# Designing a minibinder for a Listeriaceae N-acetyltransferase domain-containing protein

Target sequence: MEIIETERLILINYTLEMIQATIKGTESLEKASGYHVSKDWPGIDFFFFLPYVLENVKKDDRMIKWTRLVVLKEENKIIGEIGGQGIPDETGEIEIGYSIVPDYQNKGYMTEALIGMIAWLEKQPVIHRIFARCYENNEASIRVLKHNQFVRIKEKDVFERQGRVMMWEFPINKS

Starting binder: MKFENGSFVDFDIEDKAFDDVEEFEKIVKEKGIKDEKEAIEVAKELGKDEEFFLGLYLYLKRKSQ

The two are predicted to dock like this:
Amino acid sequence: MEIIETERLILINYTLEMIQATIKGTESLEKASGYHVSKDWPGIDFFFFLPYVLENVKKDDRMIKWTRLVVLKEENKIIGEIGGQGIPDETGEIEIGYSIVPDYQNKGYMTEALIGMIAWLEKQPVIHRIFARCYENNEASIRVLKHNQFVRIKEKDVFERQGRVMMWEFPINKS
Amino acid sequence: MKFENGSFVDFDIEDKAFDDVEEFEKIVKEKGIKDEKEAIEVAKELGKDEEFFLGLYLYLKRKSQ
Repeated sequence: MEIIETERLILINYTLEMIQATIKGTESLEKASGYHVSKDWPGIDFFFFLPYVLENVKKDDRMIKWTRLVVLKEENKIIGEIGGQGIPDETGEIEIGYSIVPDYQNKGYMTEALIGMIAWLEKQPVIHRIFARCYENNEASIRVLKHNQFVRIKEKDVFERQGRVMMWEFPINKS
Repeated sequence: MKFENGSFVDFDIEDKAFDDVEEFEKIVKEKGIKDEKEAIEVAKELGKDEEFFLGLYLYLKRKSQ
């Protein structure tokens, strides 16, 4: 298993065993991962999609490469997730989703995790497109994407269940 | 705004996920599912993936709290 290391964080693969353990509860995940787990992780939104994350990994275990848990080294603690949606091994495209639990927000961790994840993604030969989507009223995500050099592609906006969804792309490697 | 701070939303499956949860909530009420063991038993009865069903059940339980 490959890790992505930053100054304060490590990004670890979210393995099938860990996904199964997350569904069962915090103590199960602490045992399976060897890390402490923040009391607010996983958030309800991530938990909503967790059965589908499970299905994707059961179908193709290469998917654990693209979805990562965010670990704060100092506390040996899972504080969030960052990772890819889609089927990057087939399409060469990855959509980045992410969150950091409330107690750890506004400390630069999300930006640090994104910088590390994107640097790693740029080294993956299969990856030629990195993008993110967010609802237009998600001010926190907009600030994070702008700060991390994502470029708004207004022509690709769509309307989904809760309104307008913005498309953002990271400009990969210009030679 | 239904999703919290952060951006983990799978826009490609969002509508399917809401539809699945709504249908599963109906099953929980019709079968009288009261705990995790019963959710697993109903999944077996329906020929569905047990862990997927358990995940949906636990989501519903957490949402209702």

Every structure and effect described here is a computer prediction, unconfirmed by experiment.

## The N-terminal loop and first helix

Q: What do the binder substitutions E14->L and F18->Y do together?

A: Predicted binding is reduced. L14 trades a hydrogen bond to target Y135 for contact with D45 and F49, while Y18 leaves target F48 and R161 to hydrogen-bond with D45. The binder shifts, and neither substitution can be blamed alone. The parent sequence, meaning the best design so far, stays the same.

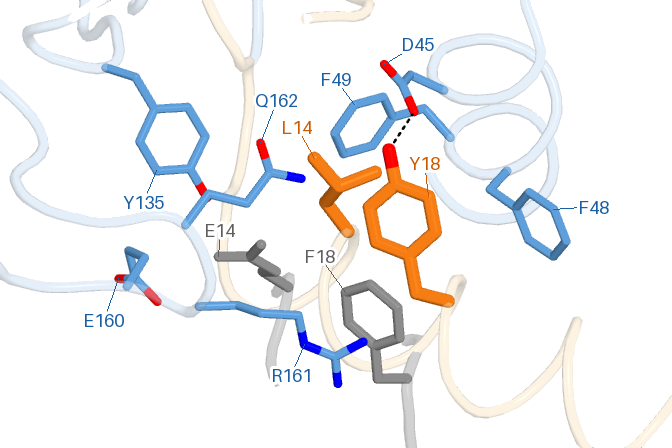
E14->L and F18->Y near target D45, F49 and R161, with old side chains gray, new ones orange and target residues blue. These views use one predicted model apiece and draw its polar contacts as dashes; a bond that most other predictions lack is treated as absent in the text.

Q: How does F8->E fare in the binder's loop?

A: It is strongly disfavored by the calculation. Phenylalanine rests against target F46, F49 and G97, whereas glutamate only grazes the surface as the binder moves. A charge probably suits this aromatic patch poorly.

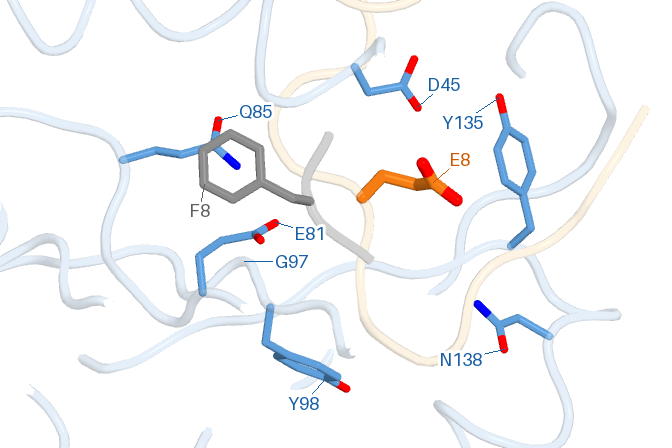
F8->E near target Q85, G97 and Y135.

Q: What follows from A17->T in helix 1 plus R62->Q in helix 3?

A: Predicted binding is greatly reduced. The binder repositions, T17 loses alanine's fit against target F48 and Y52, and Q62 loses arginine's hold on target I44 and the P42 backbone. Either loss could matter.

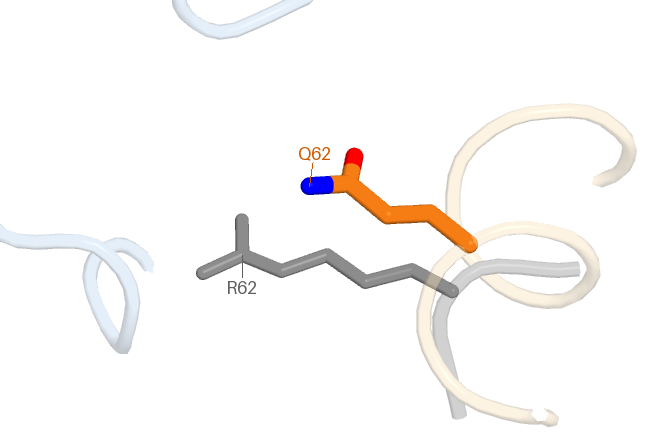
R62->Q, with the old binder superimposed on the new placement and no target residue close enough to draw.

## Helix 3 and the charged contacts

Q: What happens with D49->E, in the loop before helix 3?

A: The calculation strongly disfavors it. D49 forms a salt bridge with target K58, and although glutamate keeps the charge, the variant cannot be placed reliably. Side-chain length may matter, but the contacts do not explain so large an effect.

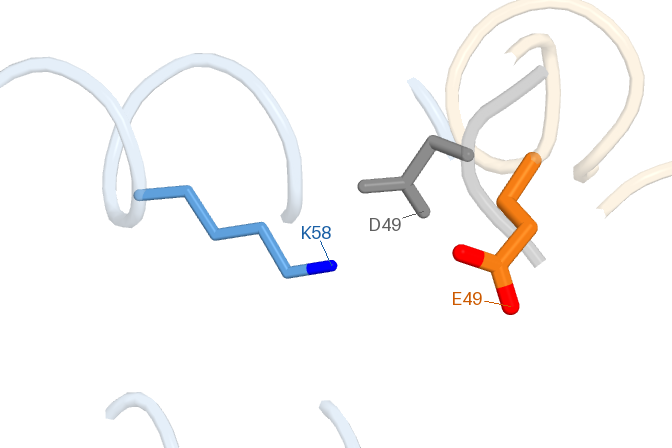
D49->E beside target K58, overlaid on the parent's placement.

Q: And shortening an acid in helix 1, with E14->D?

A: Predicted binding is sharply reduced, and no dependable arrangement emerges. Aspartate may be too short to reach target Y135 and R161 as E14 does, while still bringing negative charge near target E160.

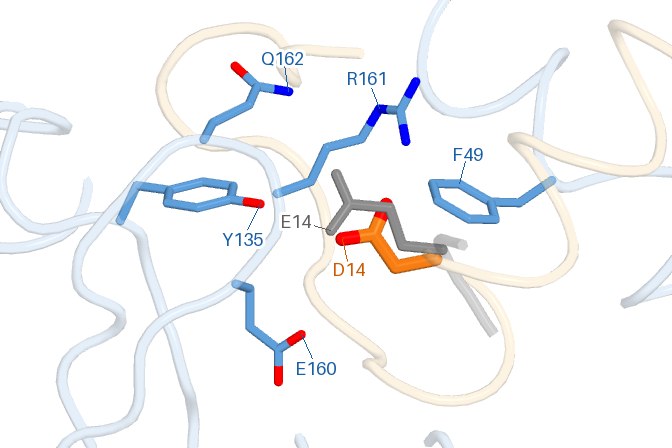
E14->D near target Y135, E160 and R161, overlaid on the parent's placement.

Q: What does Y59->L do in helix 3?

A: This variant is disfavored. Tyrosine lies against target I44, F47 and F48; in the shifted complex, leucine gains P42 but loses F48. The larger ring seems to span this hydrophobic surface better.

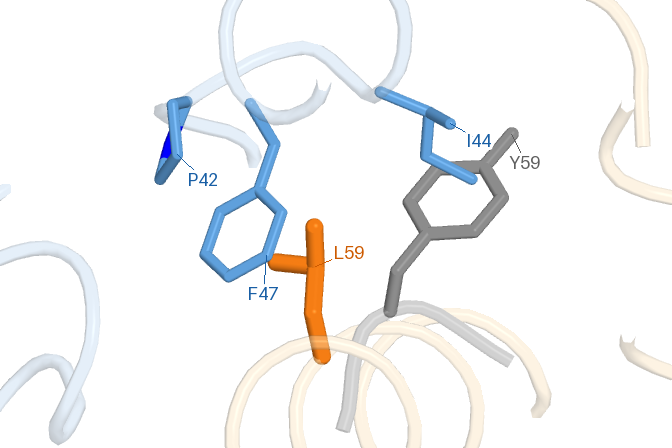
Y59->L near target P42, I44 and F47, with the old binder superimposed on the new placement.

Q: How do L54->D and R62->N fare on the same helix?

A: They greatly reduce predicted binding, leaving the binder's position uncertain. Aspartate puts a charge where leucine meets target I23, and asparagine probably lacks arginine's reach to the target P42 backbone. Their effects cannot be separated.

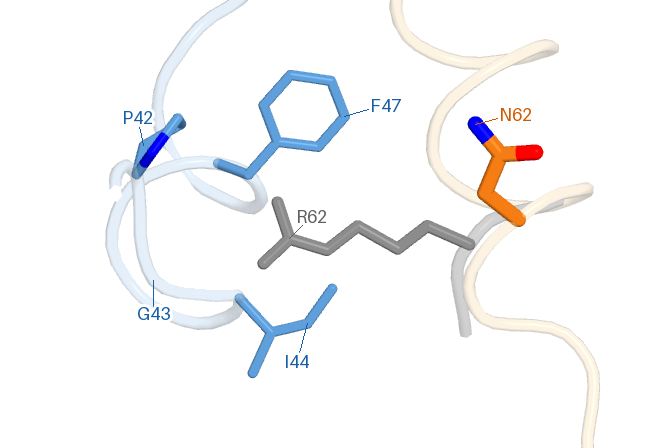
R62->N near target P42, I44 and F47, overlaid on the parent's placement.

## Along the N-terminal loop

Q: What comes of D10->N in the loop with L56->Q in helix 3?

A: Predicted binding is improved, and both substitutions enter the parent sequence. N10 keeps its contacts with target F49 and Q85 and adds a hydrogen bond to Q85. Q56 only brushes target P51, where leucine sits closely. The neutral amide's new bond is a plausible cause, though neither substitution is tested alone.

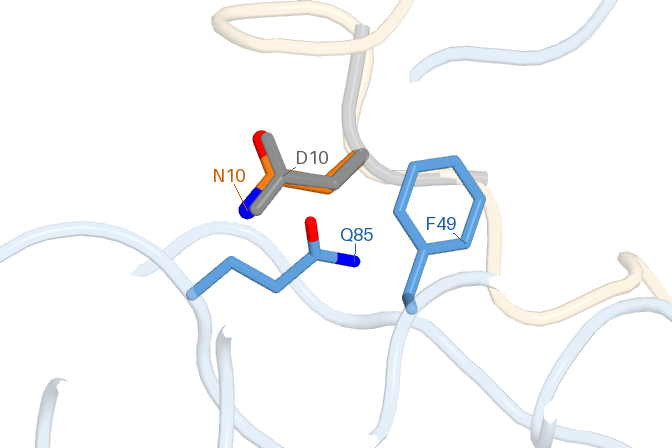
D10->N beside target F49 and Q85.

Q: How does this parent respond to N5->V?

A: The variant is strongly disfavored. N5 only skims target Q105 and A140, yet with valine the complex is no longer confidently modelled. Such light contacts do not explain the result.

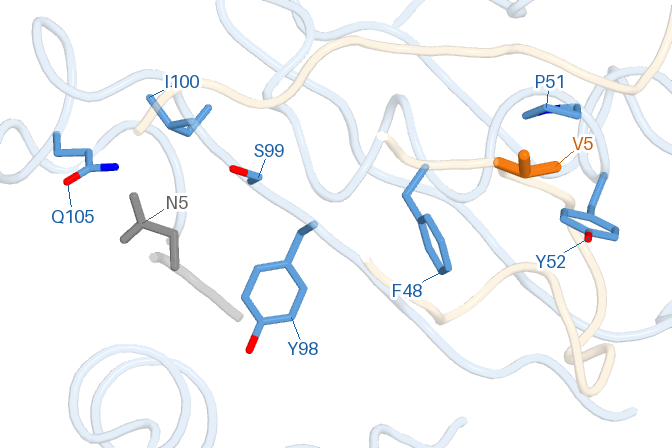
N5->V near target Y98, S99 and Q105, overlaid on the parent's placement.

Q: What about F11->Y in the loop with K16->Q in helix 1?

A: Predicted binding is reduced. Y11 retains target R133, Y135 and V165 but loses C134, while binder position 16 hardly reaches target Y52 either way. The added hydroxyl may fit poorly, although K16->Q could contribute.

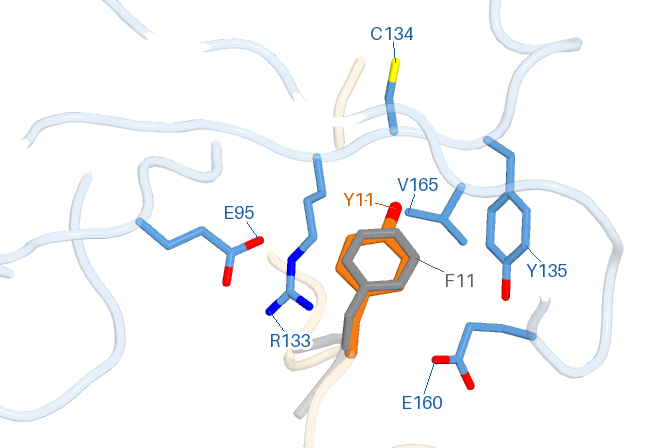
F11->Y among target R133, C134, Y135 and V165.

Q: What is the effect of two loop substitutions, N5->L and D12->E?

A: The calculation heavily disfavors the pair and gives no trustworthy placement. Lengthening D12 might disturb its salt bridge with target R133, close to the like-charged E95. Replacing the lightly engaged N5 with leucine could also be responsible.

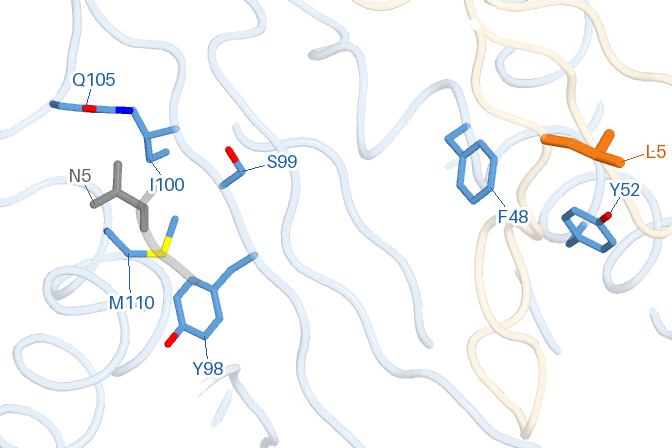
N5->L near target Y98, I100 and Q105, overlaid on the parent's placement.

Q: Where does E4->Q with A17->N lead?

A: Predicted binding is greatly reduced, with no reliable complex to inspect. E4 has no lasting target contact in this parent, whereas A17 nestles against target F48 and Y52. A larger, polar residue may suit those rings badly, but its effect is not isolated.

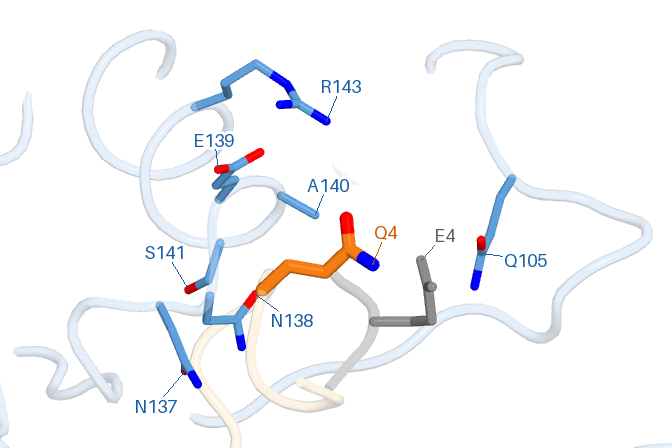
E4->Q near target N138, E139 and A140, overlaid on the parent's placement.

## The two ends of the binder

Q: What does R62->K do in helix 3?

A: Predicted binding is essentially unchanged, and the parent keeps arginine. Lysine loses the hydrogen bond to the target P42 backbone but still lies along I44 and F47, suggesting that the bond is dispensable when a long, positive side chain remains.

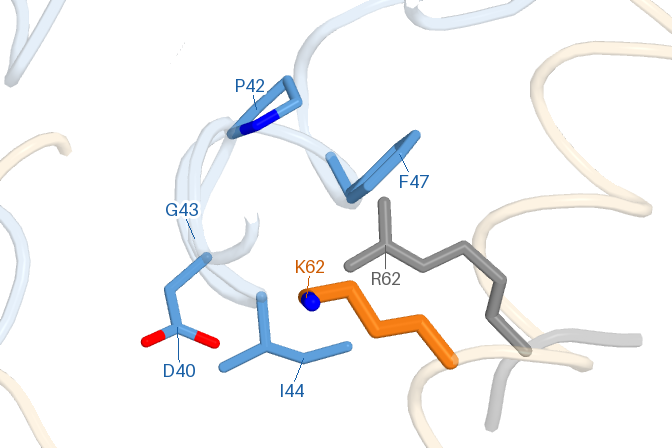
R62->K beside target P42, I44 and F47.

Q: What happens when M1->F accompanies N5->V?

A: The calculation shows no clear preference, so neither is carried forward. F1 loses methionine's faint contacts with target D45 and Q162, while V5 settles against target Q105 and A140. Since N5->V alone is strongly disfavored, M1->F appears to offset it, in a way the contacts do not explain.

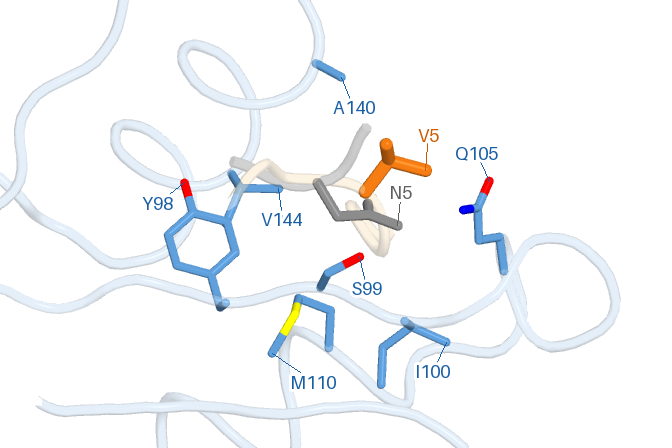
N5->V near target Q105 and A140.

## Around the target's aromatic helix

Q: How does D12->H fare with A17->V?

A: This pair is strongly disfavored. H12 replaces the salt bridge to target R133 with hydrogen bonds to R133 and E160, and V17 still meets target F48 and Y52. However, the binder shifts, and its F8 loses target F46, Q85 and G97. Lost charge or added bulk could be displacing the loop.

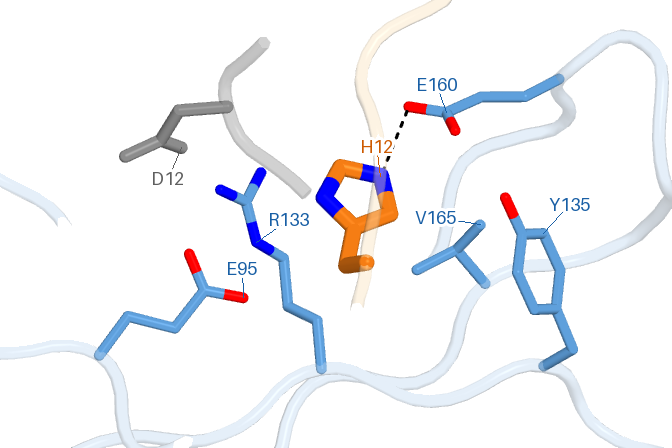
D12->H near target E95, R133 and E160, with the old binder superimposed on the new placement.

Q: What does E14->L do by itself?

A: It is favored by the calculation and joins the parent sequence. Leucine gives up the hydrogen bond to target Y135 but rests against F49 and R161, probably also relieving repulsion from target E160. This casts suspicion on F18->Y in the first variant, although the parent differs there.

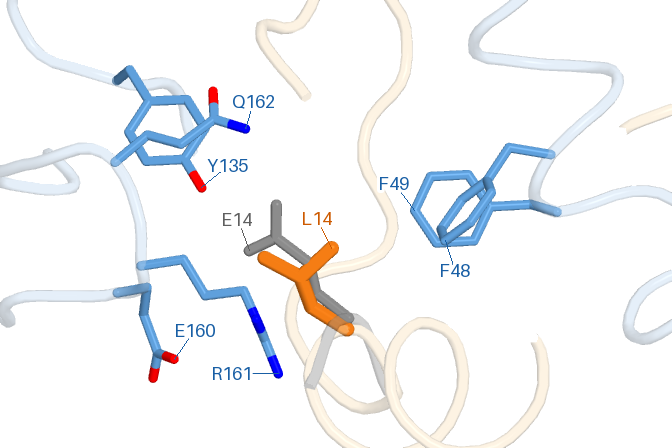
E14->L among target F49, Y135, E160 and R161.

Q: What results from F52->K in helix 3?

A: Predicted binding is reduced. Lysine keeps contact with target P51, Y52 and E55 and adds a salt bridge to E55, but the binder's distant loop loses hydrogen bonds to target Q162 and N138. An added charge pair apparently cannot make up for the broad aromatic face.

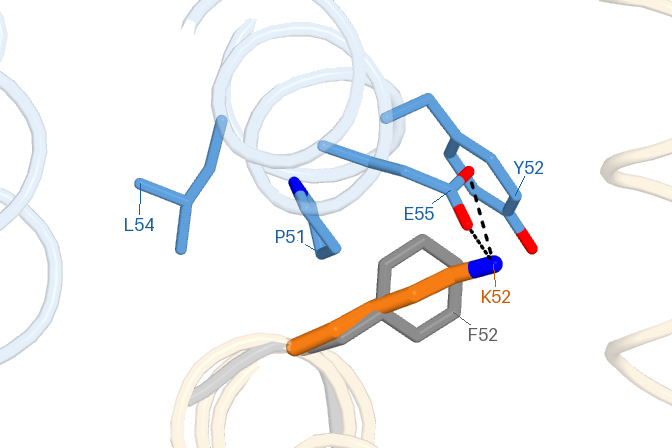
F52->K beside target P51, Y52 and E55.

## The whole interface

The best design carries D10->N, E14->L and L56->Q, and its predicted binding is greatly improved over the start, with a confidently modelled interface.

Final binder: MKFENGSFVNFDILDKAFDDVEEFEKIVKEKGIKDEKEAIEVAKELGKDEEFFLGQYLYLKRKSQ

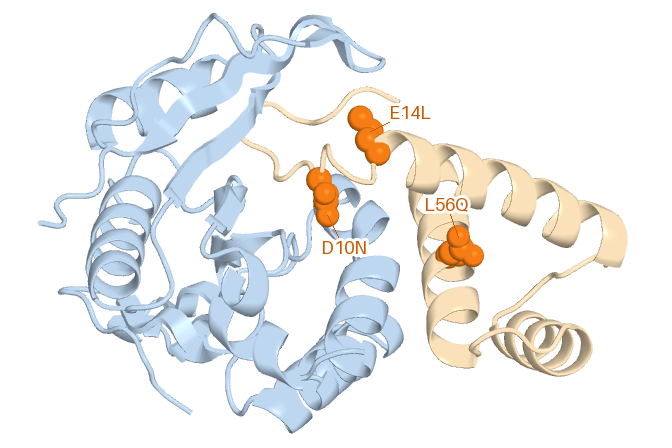
The final complex, with the target pale blue, the binder pale orange and side chains that differ from the start as orange spheres.

In the binder's loop, the predictions favor phenylalanines: F3 and F8 against the target's aromatic helix, and F11 against target C134 and Y135. Around them, they favor an amide at position 10 for target Q85, tested only alongside Q56, and aspartate at 12 for target R133.

In helix 1, they favor hydrophobic L14, small A17 and aromatic F18. Farther along, they favor short, acidic D49 for target K58, aromatic rings at 52 and 59, leucine at 54 for target I23, and arginine or lysine at 62.

The predictions argue against charge at binder positions 8 and 52, an acid at 14 near target E160, and replacing N5 with valine alone. Larger residues at 17 and shorter ones at 62 also look risky, though that evidence comes only from paired substitutions.